# Designing a minibinder against the ribonuclease P protein component from Clostridia

Target sequence: MCRPNDMQQQYRIRKNGQFRYVYRKGKGAGGQLMGLTYLRSGRMQVGFSVSKKVGNAVVRNRVKRRMREYFRLRMPQLRTGQYVFTARPAAAQADYHTLARDMEALLKRLGLHKPLL

Starting binder: DDDDDEDEAESIRAIFYRIFMKFARLSGKVAESFFKALKRAEDEDNEKDFLKAMVEIIRELIKEVERDDEEDKEVKFDLEFIIDILEIFIEDED

All structures and changes in binding described here are computational predictions, and none has been confirmed by measurement.

## Helix 4 and the flanking positions

How do the binder substitutions Arg18Lys, Glu80Pro and Asp92Asn affect the bound state?

They are predicted to destabilise it greatly, so the starting design stays. Originally, Arg18 in helix 1 rests against target Arg24, while Glu80 and Asp92 in helix 4 form salt bridges with target Arg88 and Arg20. The variant cannot be placed reliably on the target. Lost acidic groups and a helix-breaking proline are plausible causes, though their effects cannot be separated.

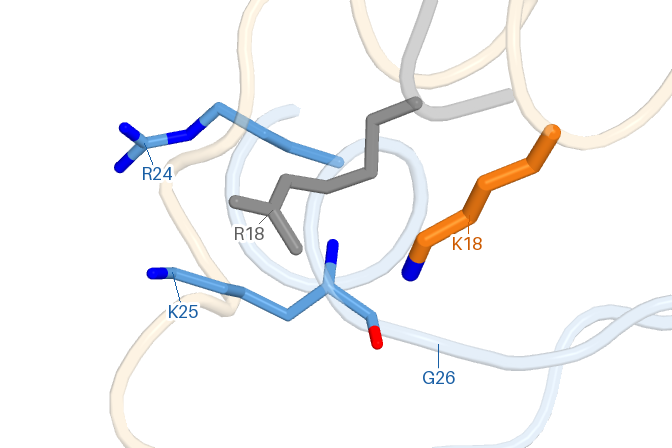
Arg18Lys, laid onto the earlier pose, with the old side chain gray, the new one orange and target Arg24, Lys25 and Gly26 blue. Dashes in these pictures mark polar contacts in a single prediction; the description keeps to bonds found in a majority of the models.

Does Ile88Val, in helix 4, give the target a stronger partner?

No, the predicted partner is weaker, and isoleucine stays. Both side chains touch target Tyr23, but valine is a carbon smaller and probably covers the aromatic ring less well.

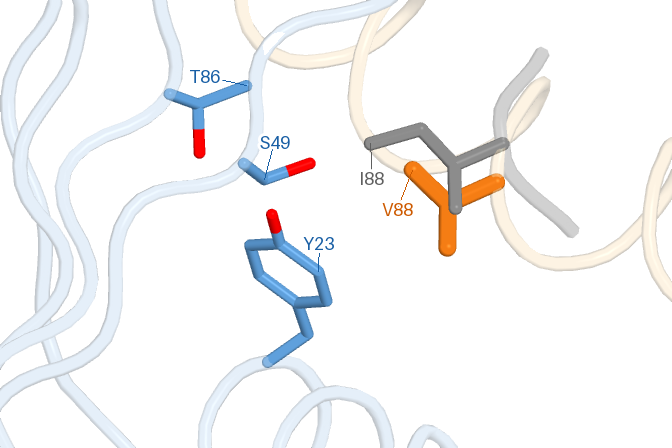
Ile88Val beside target Tyr23, Ser49 and Thr86.

Do Phe16Thr, Glu74Asn and Phe77Asn together enhance binding?

Yes, predicted binding improves, making this the best design so far. In helix 4, Asn74 still touches target Arg109 but lacks glutamate's salt bridge, and Asn77 keeps target Gly30 and Gly31 while releasing Gln32. Position 16, in helix 1, has no lasting target contact either way. Target Arg24 now meets binder Phe89 instead of Arg18. These contacts do not readily explain the gain.

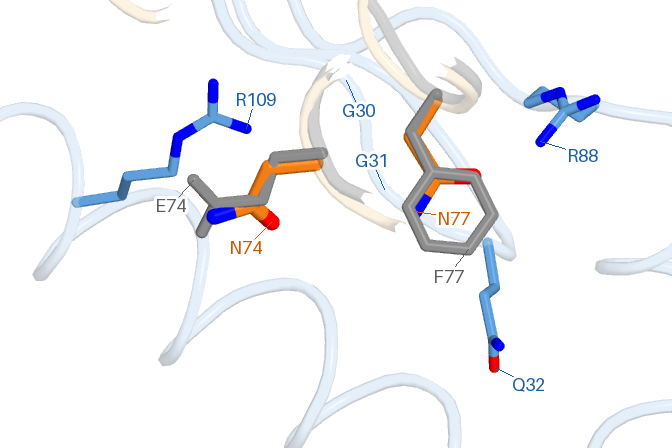
Phe77Asn and Glu74Asn with target Gly30, Gly31, Gln32, Arg88 and Arg109.

How would Ser11Tyr, in the loop before helix 1, change engagement with the target?

It weakens modelled engagement and is dropped. Serine makes no stable contact, whereas tyrosine reaches target Arg24 and Lys25. The binder shifts, and its Glu8 gains salt bridges, but its Lys22 loses a hydrogen bond to the target's Lys25 backbone and its Phe23 leaves target Gly28. The new contacts apparently do not repay the displacement.

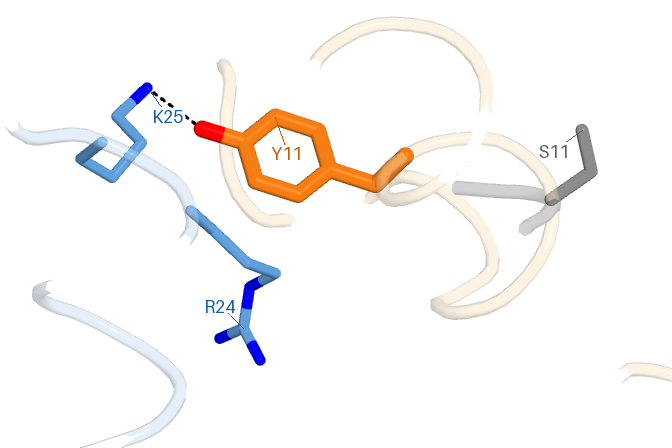
Ser11Tyr near target Arg24 and Lys25, with the old binder laid onto the new pose.

## The target's glycine-rich strand and its surroundings

What does Asp78Leu, in helix 4, do to the bound state?

The computed complex is much less stable, so aspartate stays. Asp78 hydrogen-bonds to the backbone of target Gly30 and pairs with target Arg109. Leucine can do neither and lies against target Ala29 instead. This lone substitution suggests that hydrophobic contact cannot replace the carboxylate here.

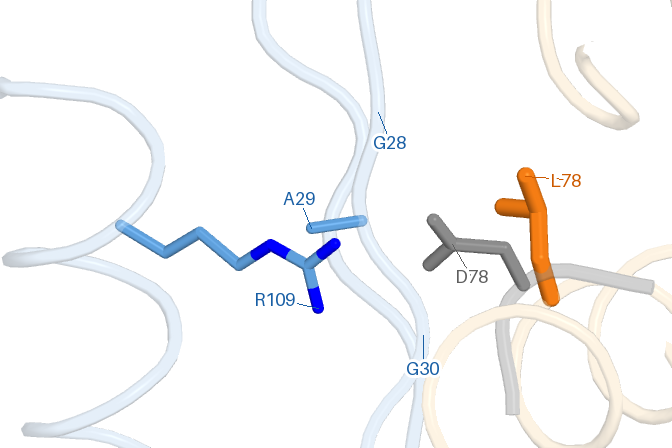
Asp78Leu with target Gly28, Ala29, Gly30 and Arg109.

Do Phe23Gly and Glu87Tyr make a stronger partner than the best design so far?

No, the prediction is about equivalent, and neither is kept. Phe23 in helix 1 covers target Gly28 and Ala29, while glycine only grazes Gly28. In helix 4, Tyr87 gives up glutamate's salt bridge to target Lys53. Unless the effects offset each other, neither original side chain contributes much.

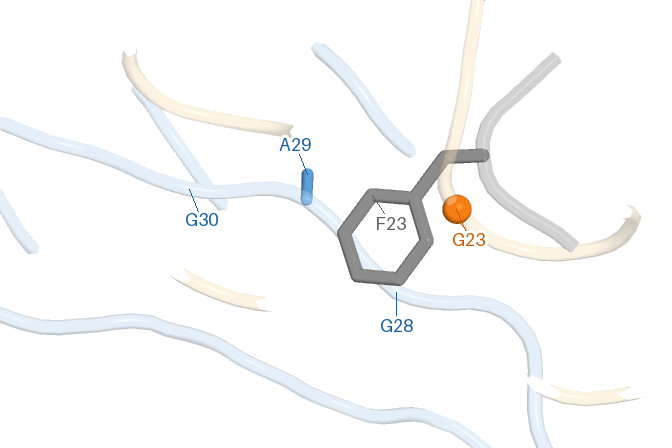
Phe23Gly opposite target Gly28, Ala29 and Gly30.

Is binding enhanced by Asp78Tyr, Phe81Met and Ile85Gln, all in helix 4?

No, predicted binding falls sharply, and the set is discarded. Beforehand, Phe81 lies across target Ala29, Gly30, Gly35, Leu36 and Thr86, and Ile85 meets target Tyr23. No dependable bound arrangement emerges afterwards. Losing Asp78's polar contacts might be enough alone, so this round says little about the other positions.

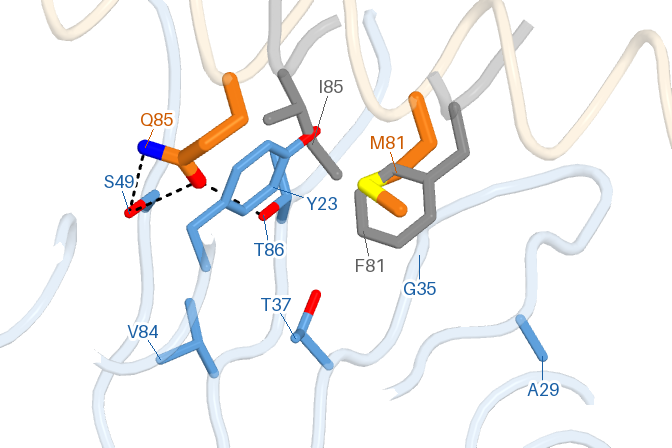
Phe81Met and Ile85Gln among target Tyr23, Ala29, Gly35, Thr37 and Thr86.

How would Ile15Val and Lys22Asn, in helix 1, alter engagement?

They are expected to strengthen it, and both are carried forward. Position 15 touches target Arg24 before and after. Lys22 lies along target Gly26 and Lys27 and hydrogen-bonds to the Lys25 backbone. Asn22 instead bonds to the backbone of target Arg24 and Gly26, and its own main chain bonds to that of target Gly28. A short amide plausibly suits this exposed backbone, although Val15 may share the credit.

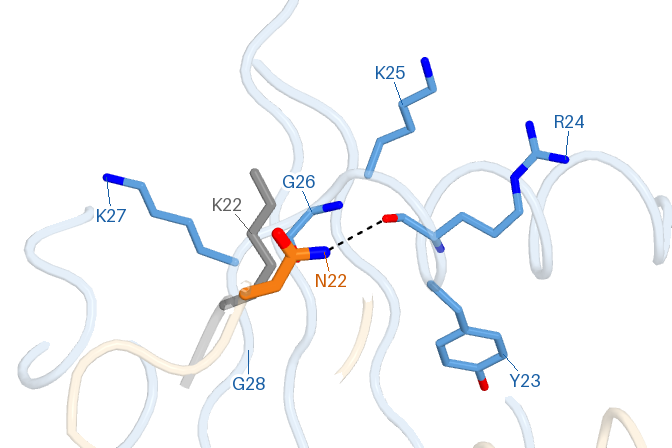
Lys22Asn alongside the target stretch from Tyr23 to Gly28.

What impact do Asp78Lys, Ile88Lys and Phe89Tyr have on the bound state?

They strongly destabilise it in the prediction, and none is retained. The variant has no trustworthy placement. Lysine reverses the charge that paired Asp78 with target Arg109, and at binder position 88 it puts a charge where isoleucine met target Tyr23. Both probably suit this basic surface poorly, obscuring any effect of altering Phe89, which contacted target Arg20 and Tyr23.

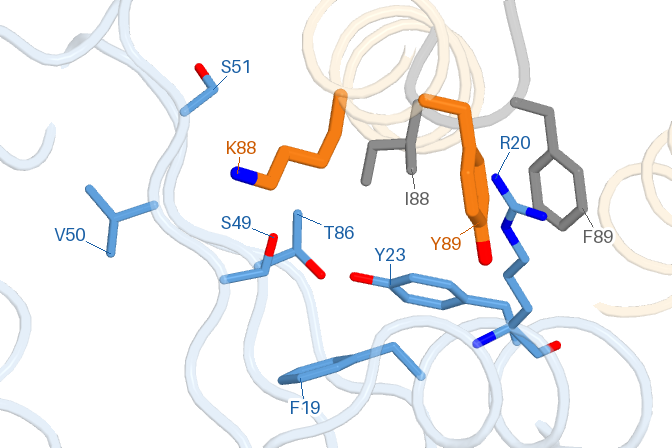
Phe89Tyr and Ile88Lys near target Phe19, Arg20, Tyr23 and Ser49.

Would Asn22Val with Phe89Tyr offer the target a stronger partner?

No, the modelled partner is far weaker, and the pair is dropped. Val22 touches target Arg24 through Lys27 and keeps the main-chain bond to Gly28, but its side chain cannot hydrogen-bond. Tyr89 holds target Arg20 but loses phenylalanine's contact with target Tyr23. Either loss could matter.

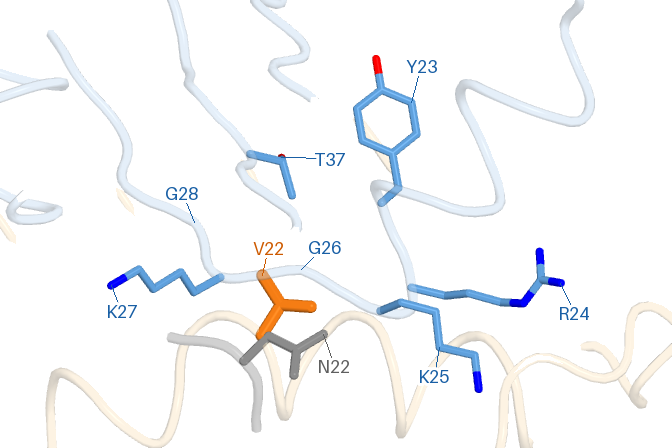
Asn22Val with target Tyr23 through Gly28, and Thr37.

Does combining Glu80Trp, Phe81Arg and Ile88Met in helix 4 enhance binding?

No, it greatly reduces computed binding and is set aside. Trp80 touches target Arg88 without the former salt bridge. Arg81 hydrogen-bonds to target Thr37 but loses Leu36 and Thr86, and position 88 moves from target Tyr23 to Val50 and Ser51. Putting a charge on the patch that held Phe81 is one likely cost among several.

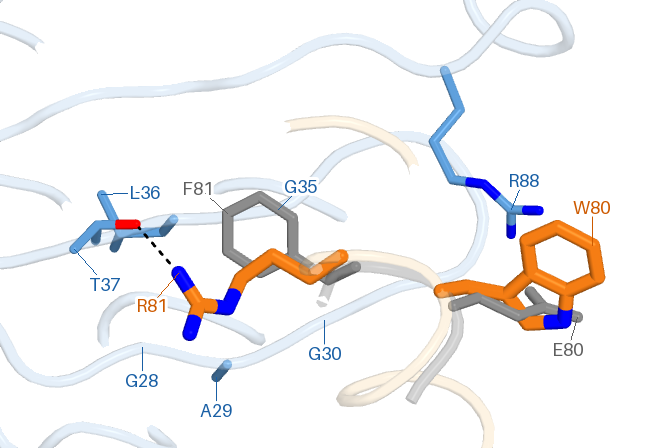
Phe81Arg and Glu80Trp with target Ala29, Gly30, Gly35, Leu36, Thr37 and Arg88.

How does Phe23Tyr, in helix 1, change the binder's engagement?

It strengthens predicted engagement and joins the best design so far. Phenylalanine only rests on target Gly28 and Ala29. Tyrosine keeps Gly28, reaches target Thr37, and hydrogen-bonds to both Thr37 and the backbone of the target's own Tyr23. The added hydroxyl probably accounts for the gain, even though binder Asn22 loses its bond to target Arg24. A position that earlier tolerated glycine can still reward a well-placed polar group.

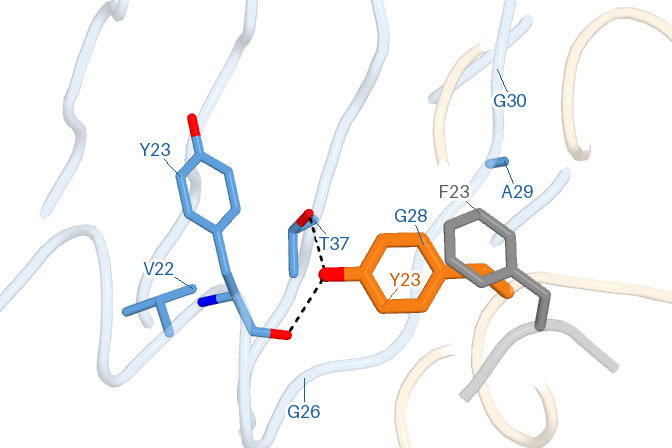
Binder Phe23Tyr with target Val22, Tyr23, Gly28, Ala29 and Thr37.

## The charged edges of the interface

How does the bound state respond to Ser11Tyr, Arg18Gly and Ile19Met?

It is predicted to be much less stable, so none is adopted. Tyr11 gains contact with target Arg20 and Arg24, and Met19 settles against target Tyr23, which isoleucine only brushed. However, Gly18 loses arginine's hydrogen bond to the target's Arg24 backbone, and binder Asn22 loses its bonds to target Gly26 and Gly28. Glycine may also loosen helix 1.

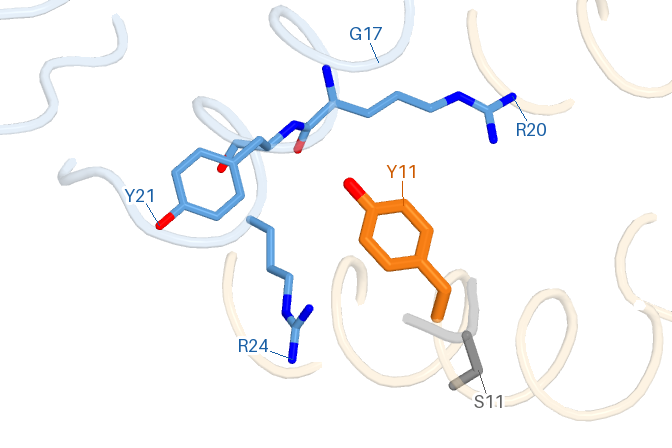
Ser11Tyr near target Gly17, Arg20, Tyr21 and Arg24, with the old binder laid onto the new pose.

Do Glu87Asn and Glu91Asp, in helix 4, produce a stronger partner?

No, the computed partner is comparable, and the design is unchanged. Asn87 gives up the salt bridge to target Lys53, while position 91 has no persistent contact with either side chain. The bridge seems dispensable, as solvent-exposed ion pairs often are.

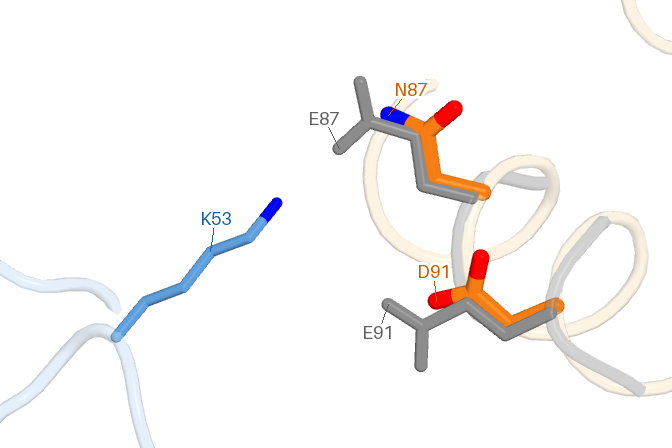
Glu87Asn and Glu91Asp near target Lys53.

Does pairing Ser11Tyr with Asp84Ser enhance binding?

No, expected binding drops steeply, and both are discarded. Neither residue at position 11 holds the target here. In helix 4, Asp84's salt bridge to target Arg88 gives way to a faint serine contact with target Thr86. That bridge may be important, but Ser11Tyr was unfavorable alone, so the blame cannot be assigned.

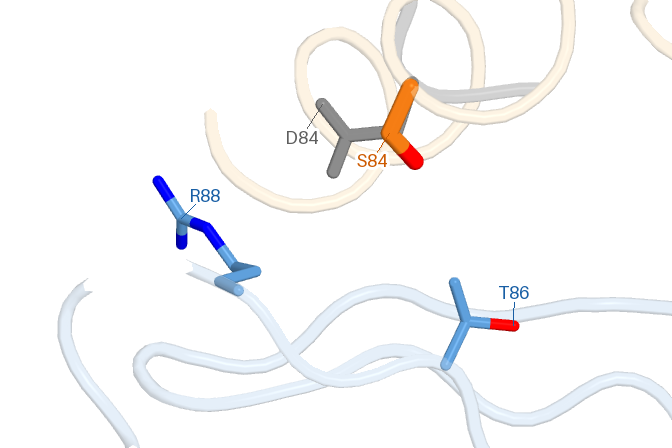
Asp84Ser beside target Thr86 and Arg88.

How would Glu87Asn alone change engagement?

It leaves predicted engagement about the same, and glutamate stays. The salt bridge to target Lys53 again disappears with nothing replacing it, which supports the inference that this pair adds little.

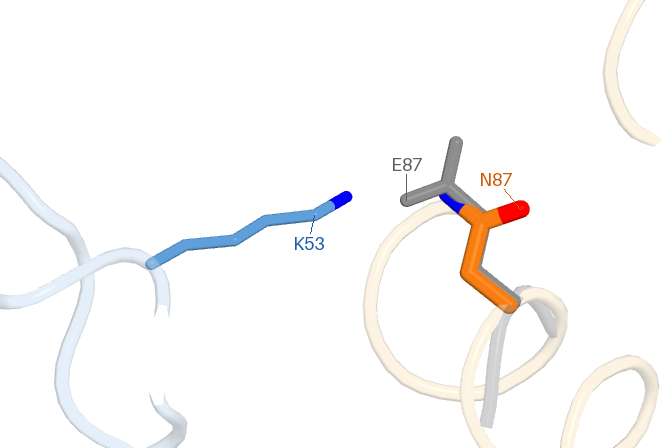
Glu87Asn near target Lys53.

## The interface as a whole

The best design overall carries Ile15Val, Phe16Thr, Lys22Asn, Phe23Tyr, Glu74Asn and Phe77Asn, and is predicted to bind far better than the starting binder.

Final binder: DDDDDEDEAESIRAVTYRIFMNYARLSGKVAESFFKALKRAEDEDNEKDFLKAMVEIIRELIKEVERDDEEDKNVKNDLEFIIDILEIFIEDED

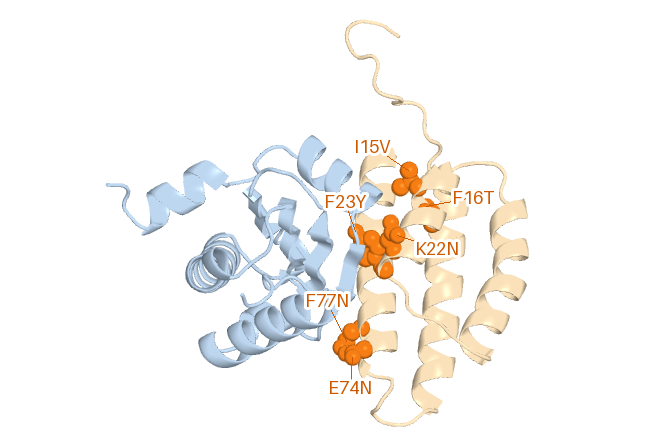
The final complex, with the target pale blue, the binder pale orange and side chains that differ from the start as orange spheres.

In helix 1, the predictions favor side chains that hydrogen-bond to the target's backbone: tyrosine at position 23, which also reaches target Thr37, and probably asparagine at 22. In helix 4, they favor aspartate at 78, linking target Gly30 and Arg109, and isoleucine over valine at 88, against target Tyr23.

Evidence from combined substitutions is less certain. It supports keeping binder Phe81 on the glycine-rich patch, hydrophobic Ile85 and Phe89 by target Tyr23 and Arg20, acids at 80 and 84 facing target Arg88, and another at 92 facing target Arg20. Asparagine is acceptable at binder positions 74 and 77, and position 87 needs no charge.

The predictions disfavor replacing Asp78 or placing tyrosine at 11 and, more tentatively, putting proline at 80, glycine at 18 or positive charges on the binding face of helix 4.